# Designing a minibinder for a DUF433 domain-containing protein

The target is a DUF433 domain-containing protein from an Acidobacteriota bacterium.

Target sequence: MNNSYVEKRDEGFWIAGKRISLDSIVYAFRRGQSPESIRRSFPLLTLEEIYGAIAFYLAHQAEIDSYLIQEEKEFESMRGQSNDADWQAKMNKARQDLLTPQV

Starting binder sequence: SEEVKELARKFLILIRFYQLESPFDLDLNNIDHTEDAVSFTVTGNHEGRIILIPRVVPISDLVDINKKAQDVVVDVAEEFVARAKQ

A model of the two together, with the target as the first chain:
């Protein structure tokens, strides 16, 4: 039986049977979030899927870290030295709007 | 085609990393593409309420993919806030 919590396809790593990238779970885990905390942030995943993804990452850490570094480099290349001030201002405004008490 | 596949891949990298740099804790679900469009659903949890924001981005819109990815991330964030406050 070839069941796994993670599938490698389309030049990426995916939660098995779902169209959800492994990458976000790995970044949350690296920031020190527990599987239970990750589950609160990713409500469409089961706790089993999250534990399975983390276990897969730890078992293949060198390969997955190398893959993520390549994607980080590609992201930085595509954004270049663009001035993101407008984007940042819009994101900051949206955040402040969320934090504003409702009347 | 391989050109569409590569364009979709690059666009999704941009979306993911701009989401990671965002002050919002949202994830990507239902990620797919066709020869005509890239699709995904942005999901989040606001005070126990699950918010789902589907997006379909035509391949023809992917000219300046960096600017487009930035715009999509802003658009999704603004919709998330609007729905979170309902």

All structures and binding effects described here are computed, not measured.

## The binder's helices

Design 1 makes the substitution p.Gln70Lys in binder helix 2, where glutamine hydrogen-bonds to target Asp84 and rests against target Trp87. The variant's predicted binding parallels that of the reference, meaning the best design so far, here the starting binder. Lysine keeps the Trp87 contact and forms a salt bridge with Asp84, apparently an even exchange. A tie leaves the reference unchanged.

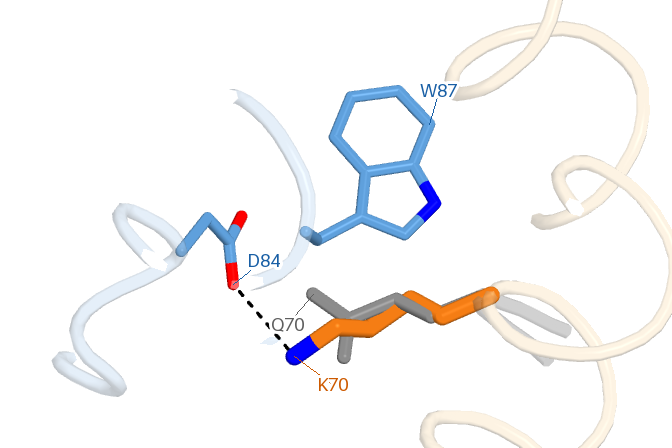
Close-up of p.Gln70Lys with target Asp84 and Trp87, showing the old side chain in gray, the new one in orange and target residues in blue. The close-ups each come from a single predicted structure, whose polar contacts are dashed; the text counts only contacts that most of the models share.

Design 2, p.Leu20Gln, replaces a helix 1 leucine lying against target Tyr27. Modelled binding is unaffected. Glutamine touches the same ring, so this contact seems not to need a wholly nonpolar partner.

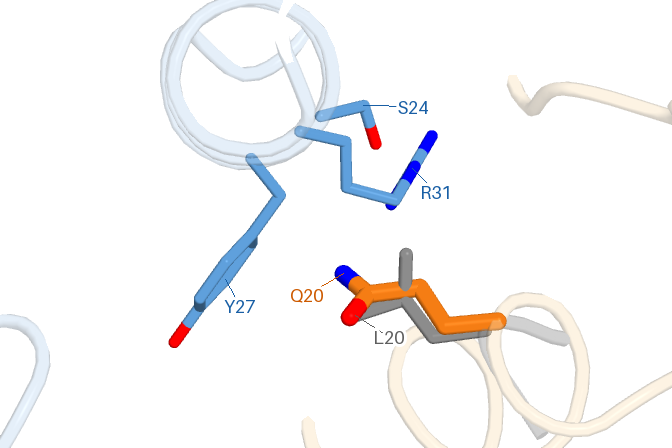
Close-up of p.Leu20Gln with target Ser24, Tyr27 and Arg31.

Design 3, p.Phe17His, alters a helix 1 ring that meets target Tyr27, Glu71, Glu72 and Phe75. The change is predicted to be affinity-neutral. Histidine loses Glu71 but keeps the rest, which suggests that a smaller ring suffices.

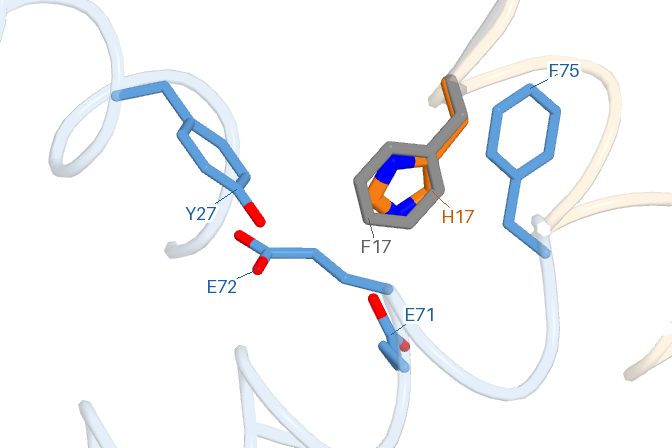
Close-up of p.Phe17His with target Tyr27, Glu71, Glu72 and Phe75.

## Strand 1 and helix 2

Design 4, p.Leu28Pro, changes a strand 1 residue that only grazes target Ile20. The computed verdict is neutral. Proline makes no lasting contact with the target, but leucine probably had little to give up.

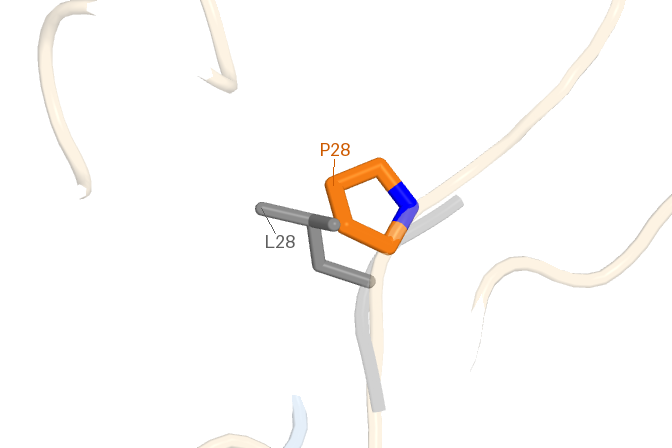
Close-up of p.Leu28Pro, with no target residue near enough to be drawn.

Design 5 is p.Asn29Asp/p.Ile31Phe/p.Val81Gln. In strand 1, Asn29 touches target Ile20, while Ile31 leans on target Trp14 and pairs its backbone with that of target Arg19. In helix 2, Val81 sits against target Ala94, Asp97 and Leu98.

The combination is predicted to lose to the reference and is dropped. Asp29 adds a contact with target Leu44, but Phe31 forfeits both Trp14 and the backbone pairing, and Gln81 leaves Ala94. Either loss could matter, and the design cannot separate them.

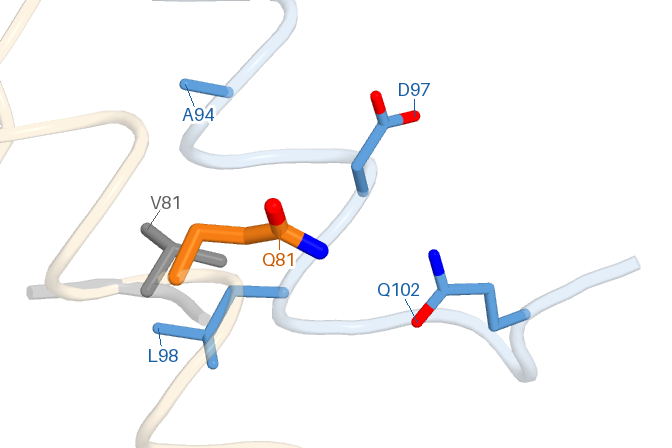
Close-up of p.Val81Gln with target Ala94, Asp97, Leu98 and Gln102.

Design 6, p.Ile31Val/p.Asp32Glu/p.Ile65Met, revisits Ile31. It also changes neighboring Asp32, which forms a salt bridge with target Arg19, and helix 2 residue Ile65, which brushes target Met78. Predicted binding matches the reference. Valine preserves the contacts of Ile31, Glu32 loses the salt bridge, and Met65 remains marginal. The bridge may be dispensable while the backbone pairing holds.

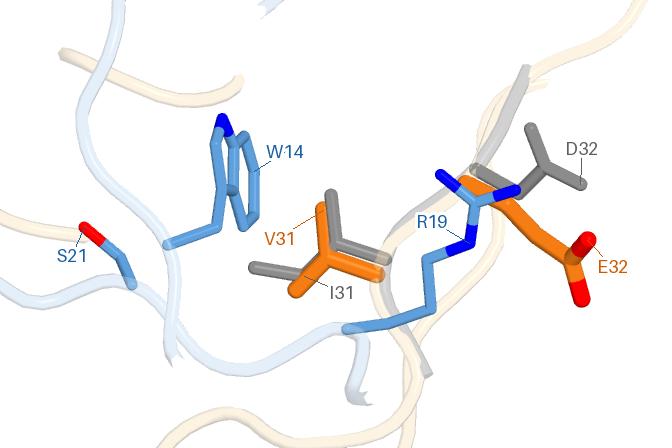
Close-up of p.Ile31Val/p.Asp32Glu with target Trp14, Arg19 and Ser21.

## Helix 1 around target Phe75

Design 7, p.Glu21Asp, shortens a side chain that touches target Phe75 and forms a salt bridge with target Arg79, close to the like charge of target Glu76. Computed binding is essentially unchanged. Aspartate gives up these interactions and touches target Trp87 instead. Losing an attraction and a repulsion together may roughly cancel.

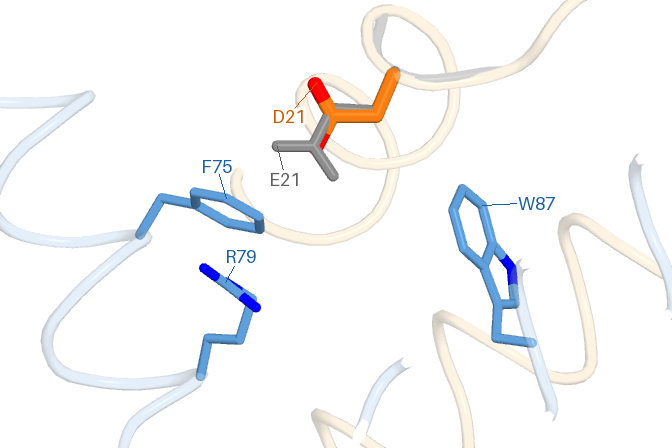
Close-up of p.Glu21Asp with target Phe75, Arg79 and Trp87.

Design 8, p.Tyr18Arg, replaces a ring in contact with target Phe75 and Trp87. The substitution is predicted to enhance affinity, and this design becomes the reference. Arginine keeps both aromatic contacts and adds a salt bridge with target Asp84, despite the nearby positive charge of target Arg79. Its long chain and flat, charged tip probably let it serve the rings and the acid at once. Binder Arg16 and the backbone of binder Leu28 also gain hydrogen bonds to target Ser24.

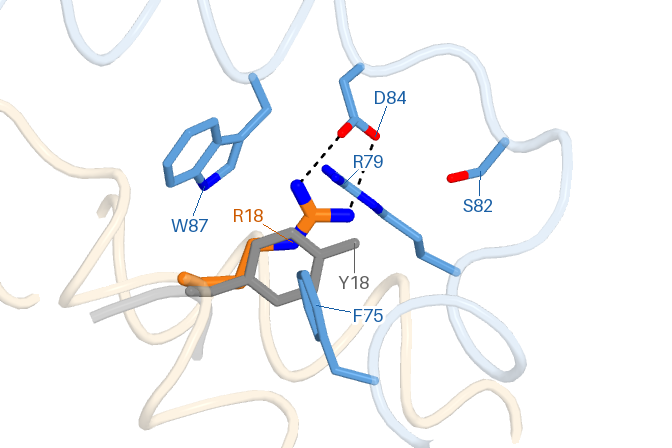
Close-up of p.Tyr18Arg with target Phe75, Arg79, Asp84 and Trp87.

Design 9, p.Leu14Phe, enlarges a residue nestled against target Phe75 and Met78. The predicted verdict is unfavorable, so leucine stays. Phenylalanine keeps these partners and reaches target Arg79, but binder Ile13 loses touch with Met78. The extra bulk plausibly disturbs its neighbor's fit.

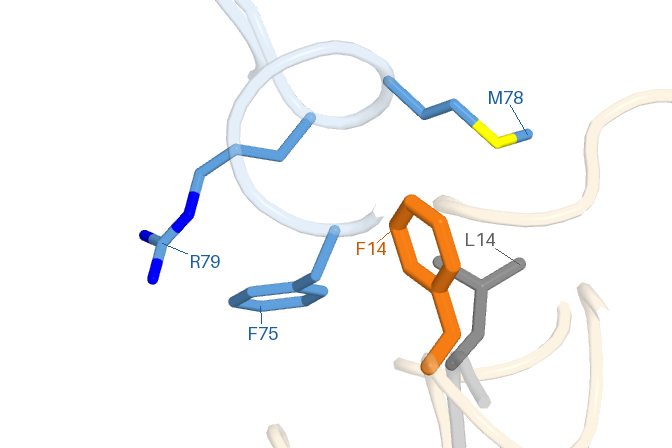
Close-up of p.Leu14Phe with target Phe75, Met78 and Arg79.

## Around target Leu98 and along strand 1

Design 10, p.Ala84Met, lengthens a helix 2 residue that only just reaches target Leu98. It is predicted to tie with the reference. Methionine makes fuller contact with Leu98, but binder Lys85 loses a salt bridge with target Asp97, perhaps offsetting the gain.

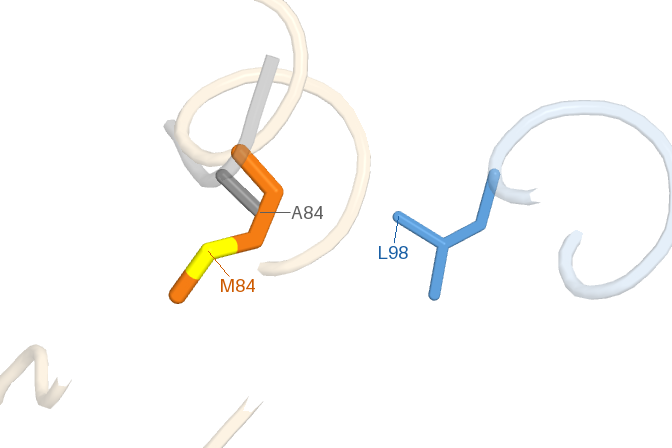
Close-up of p.Ala84Met with target Leu98.

Design 11, p.Asp27Leu, removes a strand 1 acid that touches target Phe42 and forms a salt bridge with target Arg31. Modelled binding stays level with the reference. Leucine lies among target Ile20, Phe42 and Leu45, and this nonpolar contact may compensate for the lost bridge.

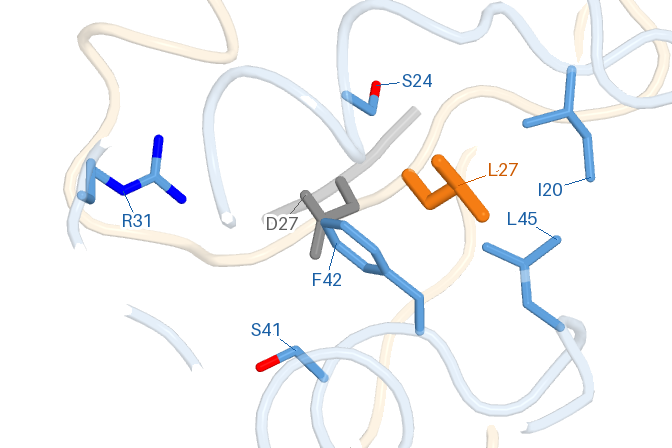
Close-up of p.Asp27Leu with target Ile20, Arg31, Phe42 and Leu45.

Design 12, p.Val81Tyr, replaces the valine set against target Ala94, Asp97 and Leu98. Predicted binding suffers greatly, and valine stays. Tyrosine touches target Arg95 and Leu98 but leaves Ala94 and Asp97. Further along helix 2, binder Gln70 loses its hydrogen bonds to target Asp84 and Trp87. Like glutamine in design 5, tyrosine may be too long to seat against Ala94.

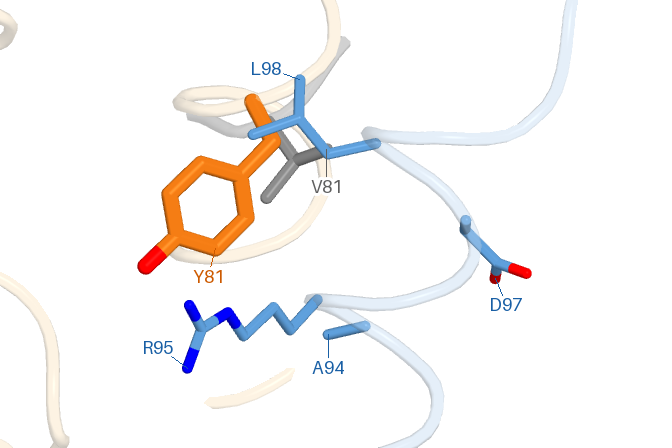
Close-up of p.Val81Tyr with target Ala94, Arg95, Asp97 and Leu98.

Design 13 is p.Leu14Ile/p.Phe24Ala/p.Asn30Lys. Leu14 meets target Phe75 and Met78, the loop residue Phe24 covers target Ala94, Arg95 and Leu98, and Asn30 in strand 1 pairs its backbone with target Arg19.

The combination is predicted to reduce affinity sharply and is discarded. Ile14 keeps leucine's partners, and Lys30 retains the pairing while reaching target Leu44. Ala24, however, has no stable contact with the target. The missing ring is the likeliest cause, although it is never tested alone.

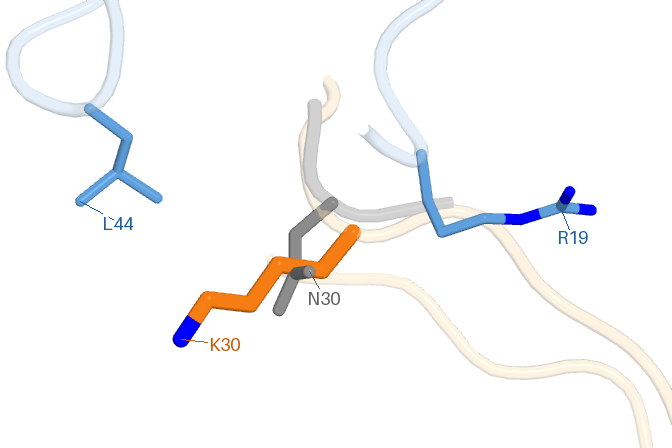
Close-up of p.Asn30Lys with target Arg19 and Leu44.

## Helix 1 and the adjoining strand

Design 14, p.Phe17Tyr, adds a hydroxyl to the ring among target Tyr27, Glu71, Glu72 and Phe75. The computed verdict is neutral. Tyrosine keeps these contacts and hydrogen-bonds to Tyr27, possibly only replacing a bond to water. Together with design 3, this suggests that various rings will serve.

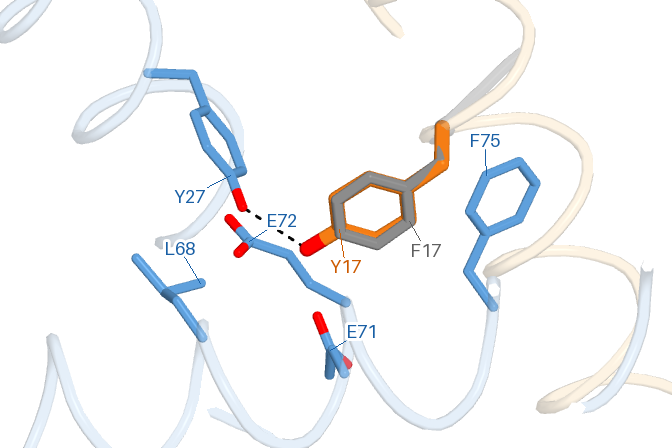
Close-up of p.Phe17Tyr with target Tyr27, Glu71, Glu72 and Phe75.

Design 15 is p.Arg16Gln/p.Asn30Glu/p.Ile31Gln. In helix 1, Arg16 forms a salt bridge with target Asp23, hydrogen-bonds to target Ser24 and touches target Tyr27. Asn30 and Ile31 pair their backbones with target Arg19, and Ile31 also meets target Trp14.

The combination is predicted to win and becomes the reference. Gln16 keeps Ser24 and Tyr27 without the salt bridge. Glu30 trades its backbone pairing for contact with target Ile20 and Leu44, while Gln31 preserves the interactions of isoleucine. Binder Asn29 gains a hydrogen bond to the backbone of target Ser41. The strand may sit better, but no single substitution can be credited.

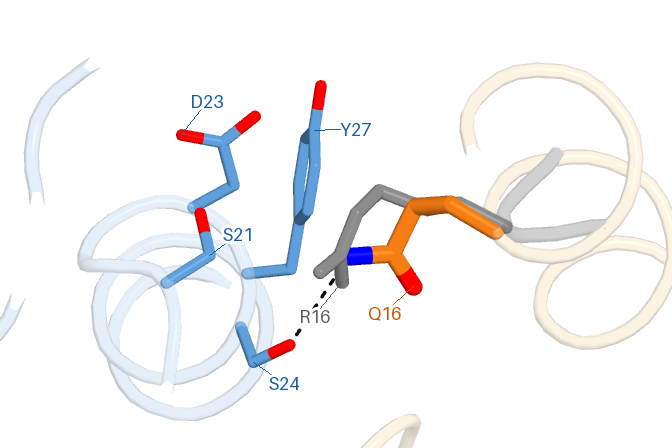
Close-up of p.Arg16Gln with target Ser21, Asp23, Ser24 and Tyr27.

Design 16, p.Leu14Trp, returns to the leucine against target Phe75 and Met78. In predicted binding, the variant underperforms the reference and is set aside. Tryptophan retains both partners, but binder Ile13 loses both, and binder Lys10 loses Met78. As with phenylalanine, a large ring seems to crowd out its neighbors.

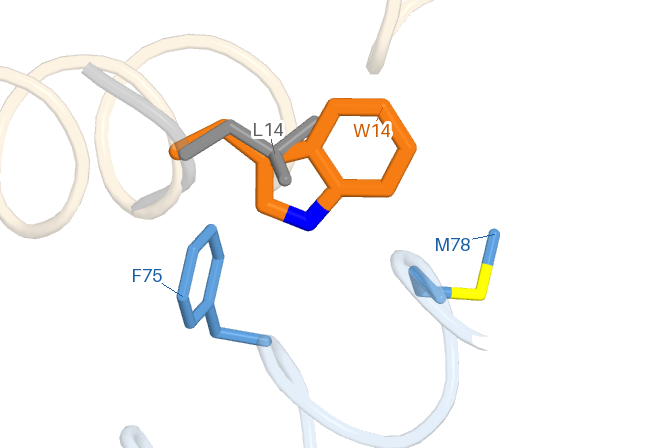
Close-up of p.Leu14Trp with target Phe75 and Met78.

## The interface as a whole

The best design overall is design 15, which carries p.Arg16Gln/p.Tyr18Arg/p.Asn30Glu/p.Ile31Gln and is predicted to bind far better than the starting binder.

Final binder sequence: SEEVKELARKFLILIQFRQLESPFDLDLNEQDHTEDAVSFTVTGNHEGRIILIPRVVPISDLVDINKKAQDVVVDVAEEFVARAKQ

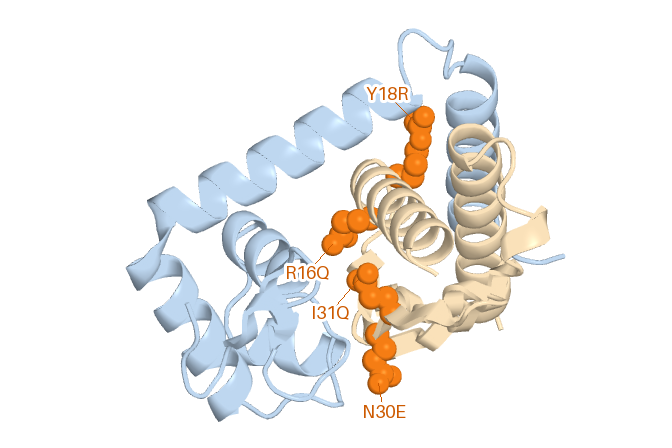
The final complex, with the target in pale blue, the binder in pale orange and side chains that differ from the start as orange spheres.

The predictions favor a close fit on the target's nonpolar patches. Against target Phe75 and Met78, they favor leucine at binder position 14 beside Ile13, with histidine, phenylalanine or tyrosine nearby at 17. Near target Ala94 and Leu98, they favor compact valine at 81 and, less certainly, phenylalanine at 24. The clearest predicted gain from a single substitution is arginine at binder position 18, which combines aromatic contact with a salt bridge to target Asp84.

In strand 1, the favored designs keep binder residue 31 against target Trp14 and its backbone paired with target Arg19, as isoleucine, valine and glutamine all allow. Gln16, Glu30 and Gln31 are supported only as a set, while binder positions 20, 21, 27, 28, 70 and 84 tolerate the alternatives tried. The models argue against bulky rings at binder positions 14 and 81 and, more tentatively, against phenylalanine at 31 or removing the ring at 24.